Editing a nanobody against a bacterial DUF4926 protein

The surface this nanobody covers, on a bacterial DUF4926 domain-containing protein, is built mostly from loops, with a little helix and strand. It mixes aromatic and aliphatic side chains, which offer greasy surfaces to pack against, with charged ones that can form salt bridges. All structures and binding outcomes here are computational estimates, and none has been measured.

The target sequence: MSYPKVYADFHNADLKGRLRLNCVGTMEDLSRLHIKLSDGQPLTLYSEELEVDGVVQYSDEESLWVALIDWDAIREVEEAVTYLHA

The starting nanobody: QVQLVESGGGLVQAGGSLRLSCAASGSISSFKVLGWYRQAPGKERELVAAIPYRDITIYADSVKGRFTISRDNAKNTVYLQMNSLKPEDTAVYYCNFNKNYILPLTTDEDNYWGKGTPVTVSS

Predicted complex (target, then binder):
Amino acid sequence: MSYPKVYADFHNADLKGRLRLNCVGTMEDLSRLHIKLSDGQPLTLYSEELEVDGVVQYSDEESLWVALIDWDAIREVEEAVTYLHA
Amino acid sequence: QVQLVESGGGLVQAGGSLRLSCAASGSISSFKVLGWYRQAPGKERELVAAIPYRDITIYADSVKGRFTISRDNAKNTVYLQMNSLKPEDTAVYYCNFNKNYILPLTTDEDNYWGKGTPVTVSS
């Protein structure tokens, strides 16, 4: 089973490389999916063609939620190859 | 082993610009994270800017909009363009190339550090 997919801006990372979960698109996805963030919660973070799995943490330094990711594990999701059956 | 050599530091007036370079003795494309750190007297070394993935860049809040990190894989070099310099940017600047992005901000294993290039910004 896949993790819930939530938008994140990959340039919006803290100095430890964790993605801040405070963008408008992030808040919209959390609301739509009825997700309440908690420590250790797995999510899939996406932006445009990029995806990566991450683990939610609370950043005491900034008083906001972040996702710890492995930057080596970022994958590019390519849409749609149309297959035709003759 | 990879050696890193910083250059471009020096004395500059506030409002001025410097371009730091970090030349590697080998290919930089084998490293996962390319970054610049700085250490002011009496302070801990802090991350200034990094390239953790392709063209994605991250910056300390204190330098956003003024500093730009970039790289040239053909020259095995990473740059830090520093504009609108302020006295609080005074520090020794270090480049760091990391084979792994395992831990936030720290690890001495699989890290390569330059010797540092001092930057002094006078008022």

Residues are numbered sequentially along each chain, with no antibody numbering scheme. At the start, the binder's CDR2 loop lies across the target's Phe10, His11, Leu50, Trp71, Ile74 and Glu76. CDR3 meets the target's Lys16, Gly17 and Trp71, CDR1 reaches its Asp72, and the framework rests against its Leu15. Every edit is made in the binder, and each variant is compared with the current lead, the best design up to that point.

What happens when Y53I and I58F are made together in CDR2? Prediction: the variant binds much worse. The binder's Tyr53 lies against the target's Leu50, Trp71 and Ile74, while its Ile58 only grazes the target's His11, Ala13 and Asp14. With one ring removed and another added, the binder can no longer be placed reliably. This pair alone cannot show which edit is responsible.

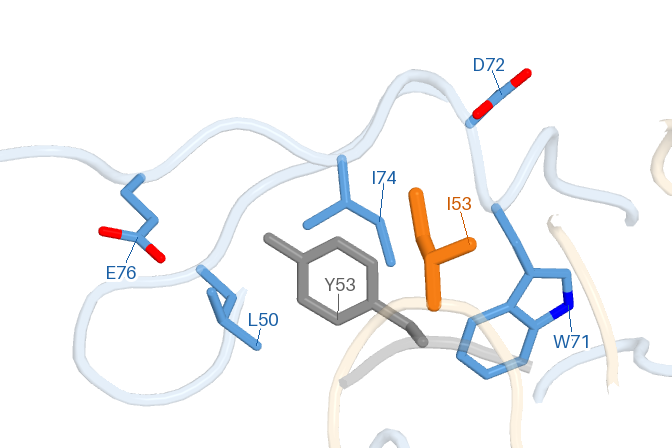
Y53I, overlaid on the earlier pose, with the old side chain gray, the new one orange and target residues including Leu50, Trp71 and Ile74 blue. Throughout, dashed lines are the polar contacts of just the one model drawn; only those that persist from model to model count as bonds in the text.

How does I56Y, also in CDR2, fare? Prediction: it underperforms badly in silico. The binder's Ile56 nestles against the target's Phe10, His11 and Trp71, and with tyrosine no dependable binding arrangement emerges. A long, rigid ring may be too much to fit among those three.

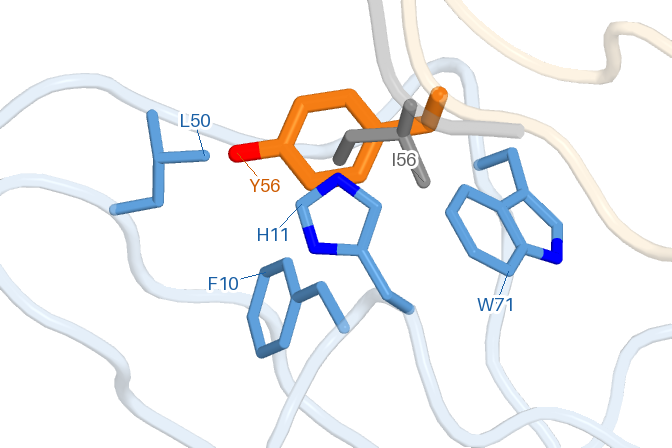
I56Y beside the target's Phe10, His11, Leu50 and Trp71.

What about D55G, one position earlier? Prediction: the edit is highly damaging. The binder's Asp55 merely brushes the target's His11, yet the glycine variant has no well-defined position on the target. The contacts do not explain this, though glycine's flexibility could loosen CDR2.

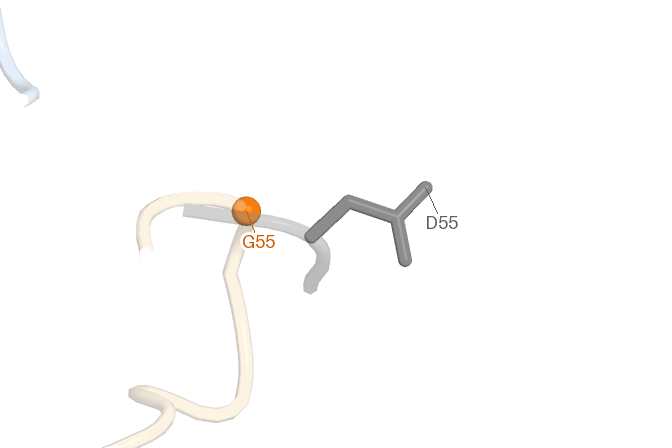
D55G overlaid on the earlier pose, with no target residue near enough to draw.

What does I58F do by itself? Prediction: binding is far weaker. The light touch of the binder's Ile58 on the target's His11, Ala13 and Asp14 gives way to an uncertain placement of the whole nanobody, perhaps because the ring is too bulky. This edit suffices for a large predicted loss, so the effect of Y53I in the earlier pair remains unknown.

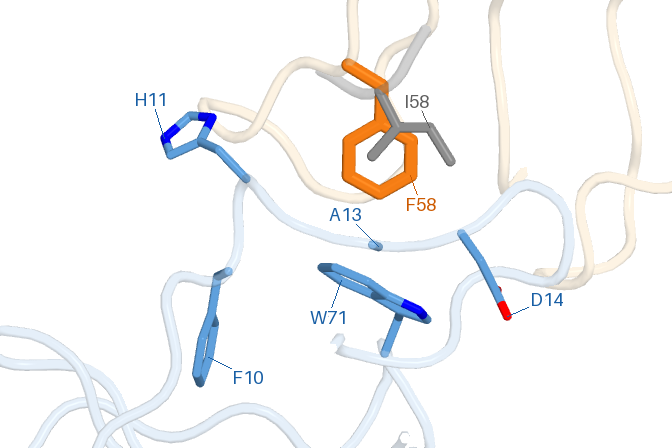
I58F near the target's His11, Ala13 and Asp14.

How does CDR2 respond to P52T? Prediction: the change is strongly unfavorable. The binder's Pro52 sits against the target's Trp71, whereas the threonine variant yields no trustworthy complex. Threonine brings a polar hydroxyl to what was a nonpolar contact, which may suit the tryptophan poorly.

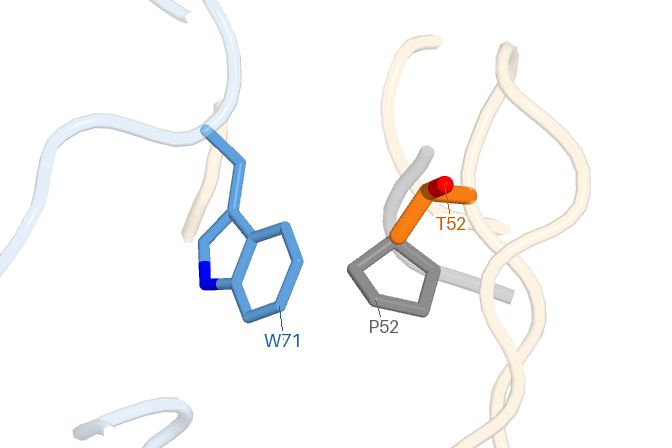
P52T overlaid on the earlier pose, next to the target's Trp71.

What is the effect of I56L? Prediction: this variant binds much worse than the starting design, which is still the current lead. Leucine matches isoleucine in size and greasiness but branches one carbon farther out, and with it the binder finds no convincing fit. The pocket made by the target's Phe10, His11 and Trp71 seems sensitive to shape.

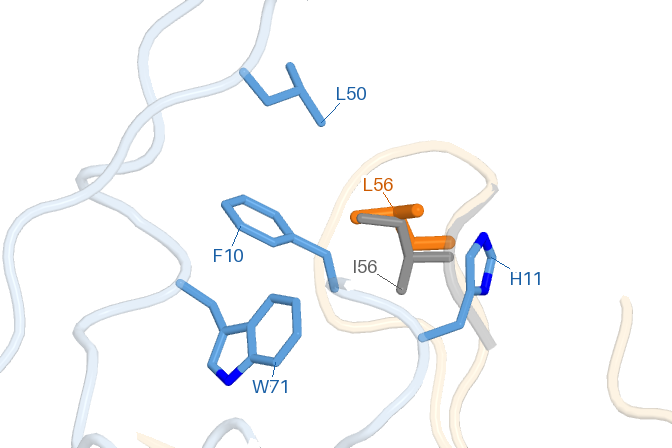
I56L among the target's Phe10, His11, Leu50 and Trp71.

Over in CDR3, what comes of P104E? Prediction: binding is stronger, and this variant becomes the current lead. The binder's Pro104 leaned on the target's Lys16, while the glutamate makes no lasting contact. Elsewhere, the binder's Tyr101 gains a hydrogen bond to the target's Trp71, and its Arg54 gains a salt bridge to the target's Glu49 while losing its packing against Glu76. The benefit may be indirect, with the loop settling differently once proline no longer restrains it.

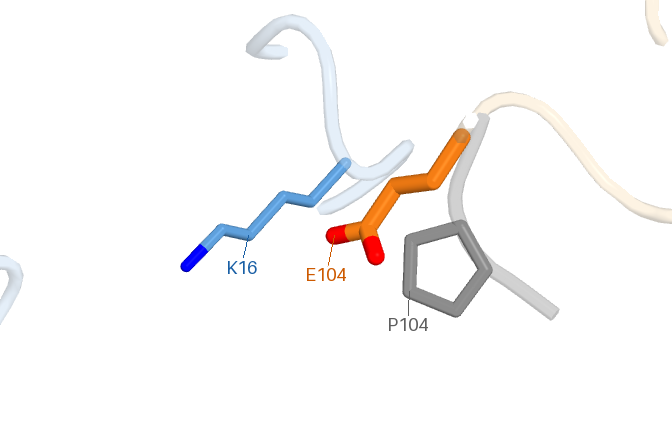
P104E and the target's Lys16, with the old binder overlaid on the new pose.

What does P52I do in CDR2? Prediction: it outperforms the current lead in silico and is carried forward. Isoleucine packs against the target's Trp71 as proline did, and plausibly gives the ring a better nonpolar partner. Nearby, the binder's Tyr101 loses its hydrogen bond to Trp71 and takes over from the binder's Lys32 in packing against the target's Asp72.

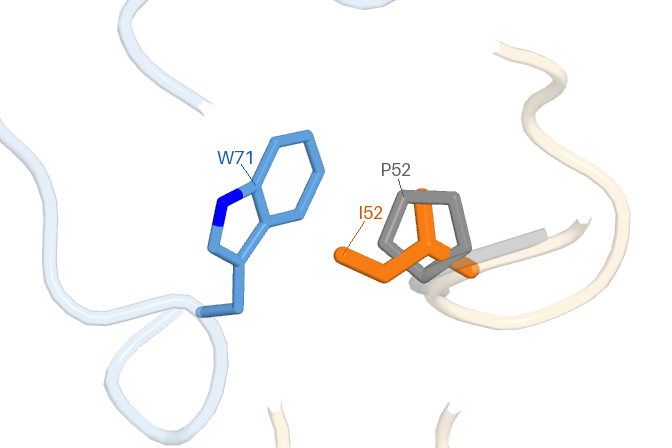
P52I against the target's Trp71.

How about Y53N, next door? Prediction: the edit is very unfavorable. In the current lead, the binder's Tyr53 covers the target's Leu50, Trp71 and Ile74 and hydrogen bonds to its Glu76. The asparagine variant cannot be positioned with any certainty, probably because a small polar side chain leaves that hydrophobic patch uncovered.

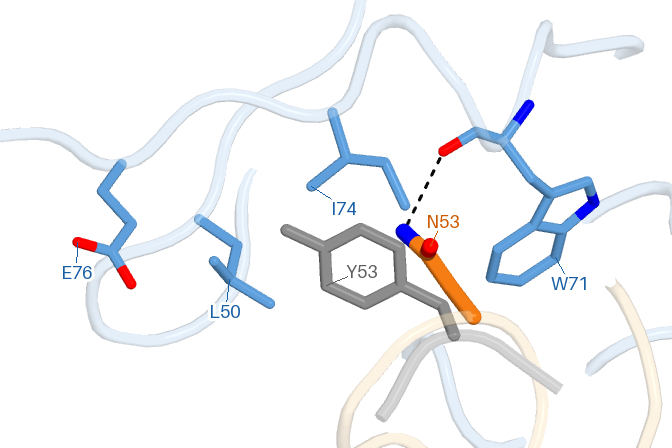
Y53N with the target's Leu50, Trp71, Ile74 and Glu76.

What if I52M in CDR2 is combined with Y101M in CDR3? Prediction: binding is much weaker. The binder's Ile52 and Tyr101 both press on the target's Trp71, and Tyr101 also meets its Asp72. With two methionines, no reliable complex forms in the model. Flexible chains may hold the tryptophan less well, but the two edits cannot be judged separately.

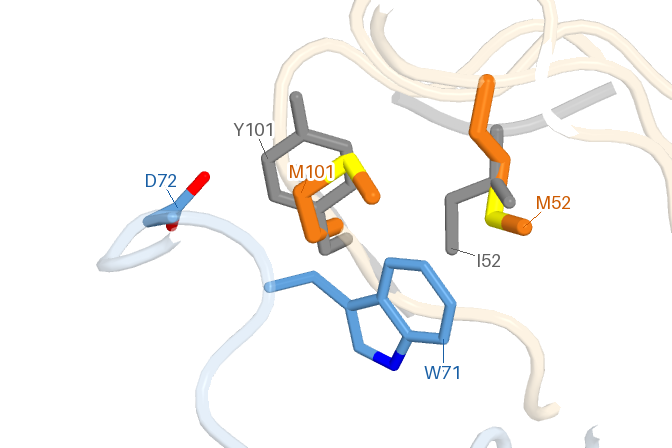
I52M and Y101M around the target's Trp71 and Asp72.

How do Y53W in CDR2 and N111T in CDR3 perform together? Prediction: the pair is advantageous and makes the new current lead. The binder's Trp53 keeps tyrosine's packing against the target's Leu50, Trp71 and Ile74, and trades the hydrogen bond to Glu76 for one to the backbone of Trp71. Binder position 111 has no persistent target contact before or after.

The rest of the interface adjusts too. The binder's Leu103 and Glu104 form backbone-to-backbone hydrogen bonds with the target's Leu15, and its Tyr101 hydrogen bonds to the target's Asp72. The binder's Arg54 and Asp61 lose salt bridges to the target's Glu49 and Arg20, respectively, and its Ala60 leaves Leu15. Tryptophan's broad ring looks well suited here, but neither edit is tried alone, so the credit belongs to the pair.

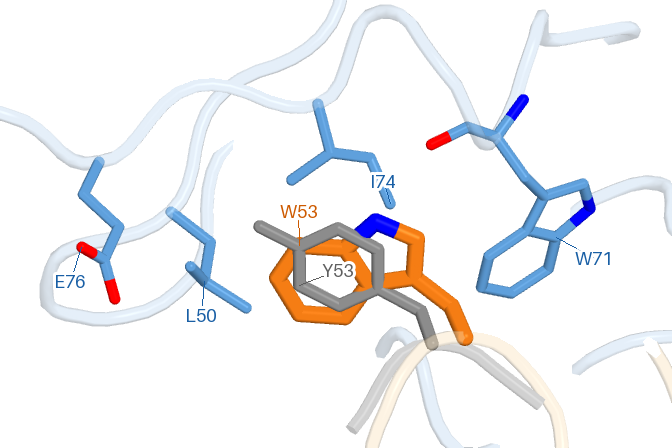
Y53W with the target's Leu50, Trp71, Ile74 and Glu76.

Back in CDR2, what follows from I56K? Prediction: the variant binds far worse. The binder's Ile56 packs against the target's Phe10 and His11, while lysine keeps only His11 and hydrogen bonds to its backbone. The nanobody shifts, bringing its Trp53 onto the target's Phe10 and His11, and both its Ile52 packing and its Trp53 hydrogen bond with the target's Trp71 disappear. A long, charged side chain apparently cannot stand in for isoleucine's fit.

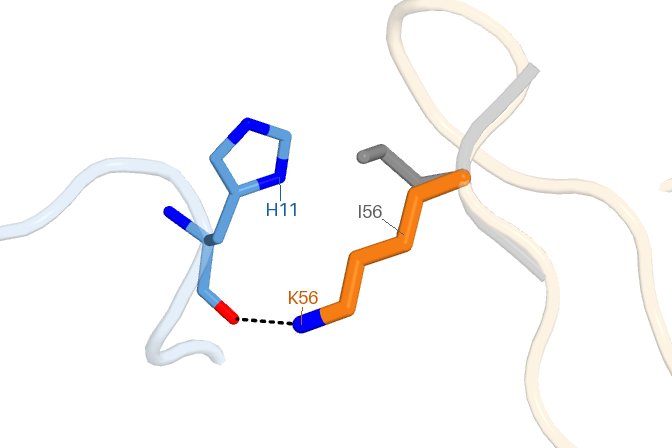
I56K and the target's His11, with the old binder overlaid on the new pose.

What does L105V in CDR3 bring? Prediction: binding is stronger, so this edit joins the current lead. Neither leucine nor valine stays in touch with the target, and the contacts offer no explanation. Valine favors an extended backbone and might steady the neighboring stretch that pairs with the target's Leu15.

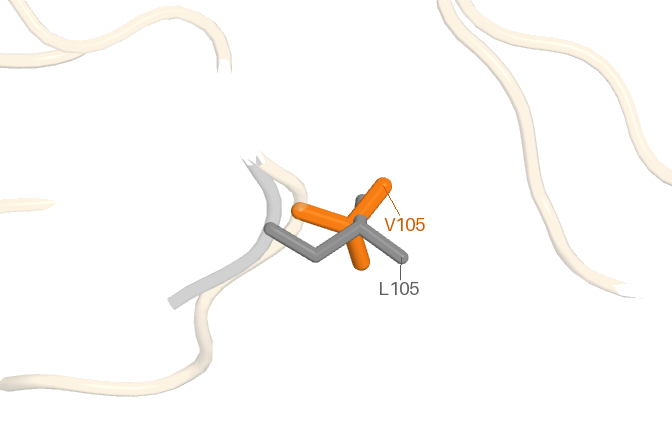
L105V, with no target residue close enough to show.

And E104Y, just beside it? Prediction: the edit is severely damaging. By now the binder's Glu104 makes a salt bridge with the target's Lys16, packs against its Leu15 and hydrogen bonds to the Leu15 backbone. Tyrosine keeps none of this. The binder's Leu103 also lets go of Leu15, and its Tyr101 loses the hydrogen bond to the target's Asp72. The glutamate seems to help anchor this part of CDR3.

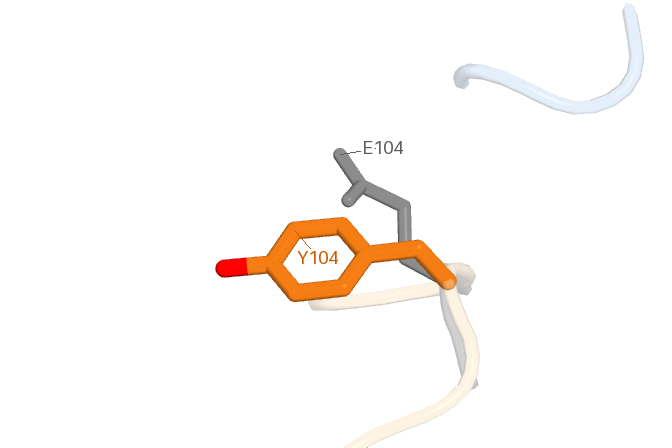
E104Y with the old binder overlaid on the new pose and no target residue near enough to draw.

Where does I52V in CDR2 land? Prediction: it underperforms the current lead in silico. Valine, one carbon smaller, still touches the target's Trp71, but hydrogen bonds are lost from the binder's Trp53, Tyr101 and Leu103. The binder's Asp61 and Lys64 also end up near like charges, the target's Glu62 and Arg20. Isoleucine's extra carbon may help set how the whole nanobody sits.

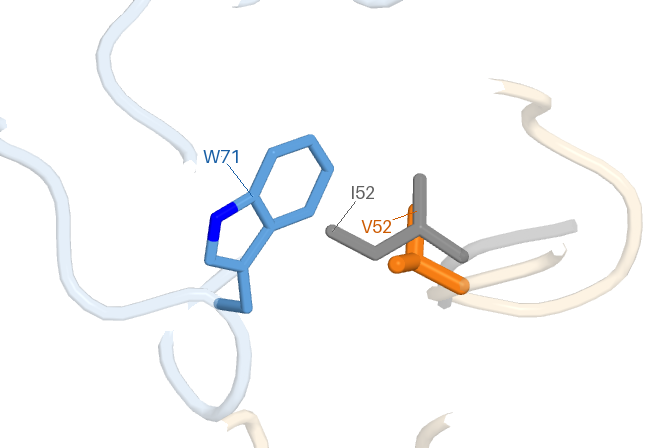
I52V against the target's Trp71.

What is the result of E104D in CDR3? Prediction: binding is weaker. Aspartate retains the backbone hydrogen bond to the target's Leu15, but gives up glutamate's packing on that residue and its salt bridge to the target's Lys16. The charge is unchanged, which suggests that reach matters as well.

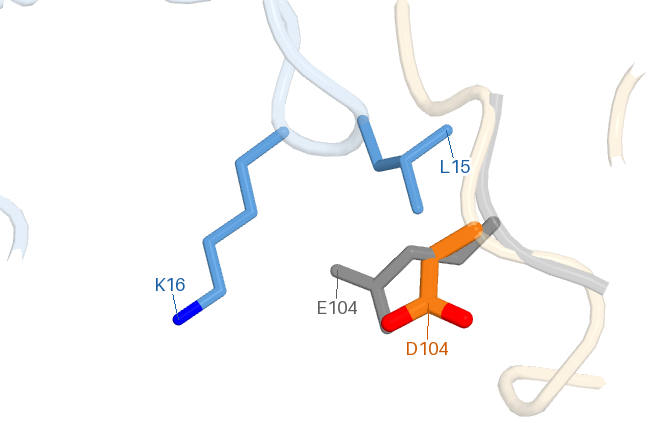
E104D with the target's Leu15 and Lys16.

What happens with I56V and I58F together in CDR2? Prediction: the combination is strongly unfavorable. The binder's Val56 keeps the target's His11 but loses Phe10, while its Phe58 adds His11 to the Ala13 contact that isoleucine made. The backbone of the binder's Thr57 loses its hydrogen bond to His11. I58F was already computed to be damaging in the starting design, so valine's share is unclear.

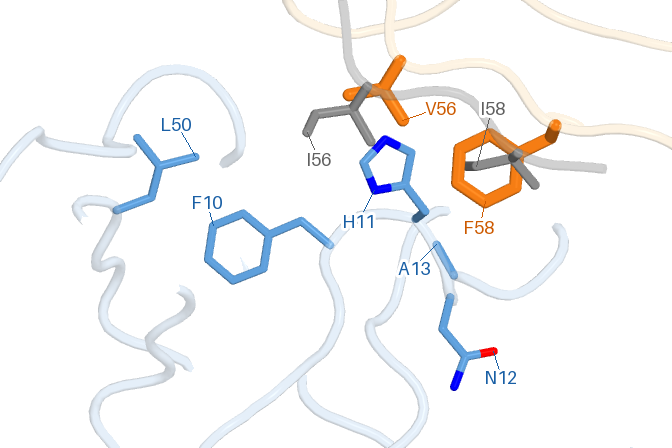
I56V and I58F near the target's Phe10, His11 and Ala13.

The best design overall carries P52I, Y53W, P104E, L105V and N111T. It is predicted to bind far better than the starting nanobody, and its interface is modelled with confidence.

Its sequence: QVQLVESGGGLVQAGGSLRLSCAASGSISSFKVLGWYRQAPGKERELVAAIIWRDITIYADSVKGRFTISRDNAKNTVYLQMNSLKPEDTAVYYCNFNKNYILEVTTDEDTYWGKGTPVTVSS

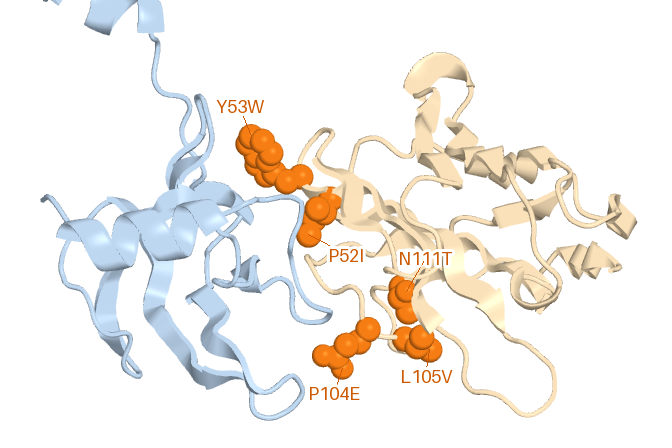
The final complex, with the target pale blue, the binder pale orange and the side chains that differ from the start as orange spheres.

So what does this target want from a binder? The predictions favor surrounding its Trp71 with well-fitted hydrophobic side chains: isoleucine at binder position 52, a large aromatic at 53 that also covers the target's Leu50 and Ile74, and tyrosine at 101, which hydrogen bonds to the target's Asp72. They favor keeping the binder's Ile56 against the target's Phe10 and His11, and its Ile58 against Ala13.

In CDR3, the favored arrangement pairs the backbone of binder positions 103 and 104 with the target's Leu15, with a glutamate at 104 to reach its Lys16 and a valine at 105. The binder's Lys32 and Arg54 supply salt bridges to the target's Asp72 and Glu76, although neither is edited here.

The predictions argue against threonine or valine at binder position 52, a small polar residue at 53, glycine at 55, tyrosine, leucine or lysine at 56, phenylalanine at 58, and tyrosine or aspartate at 104. Even swaps that keep the chemistry, such as isoleucine to leucine or glutamate to aspartate, are computed to weaken binding, so the shape and length of a side chain deserve as much attention as its type.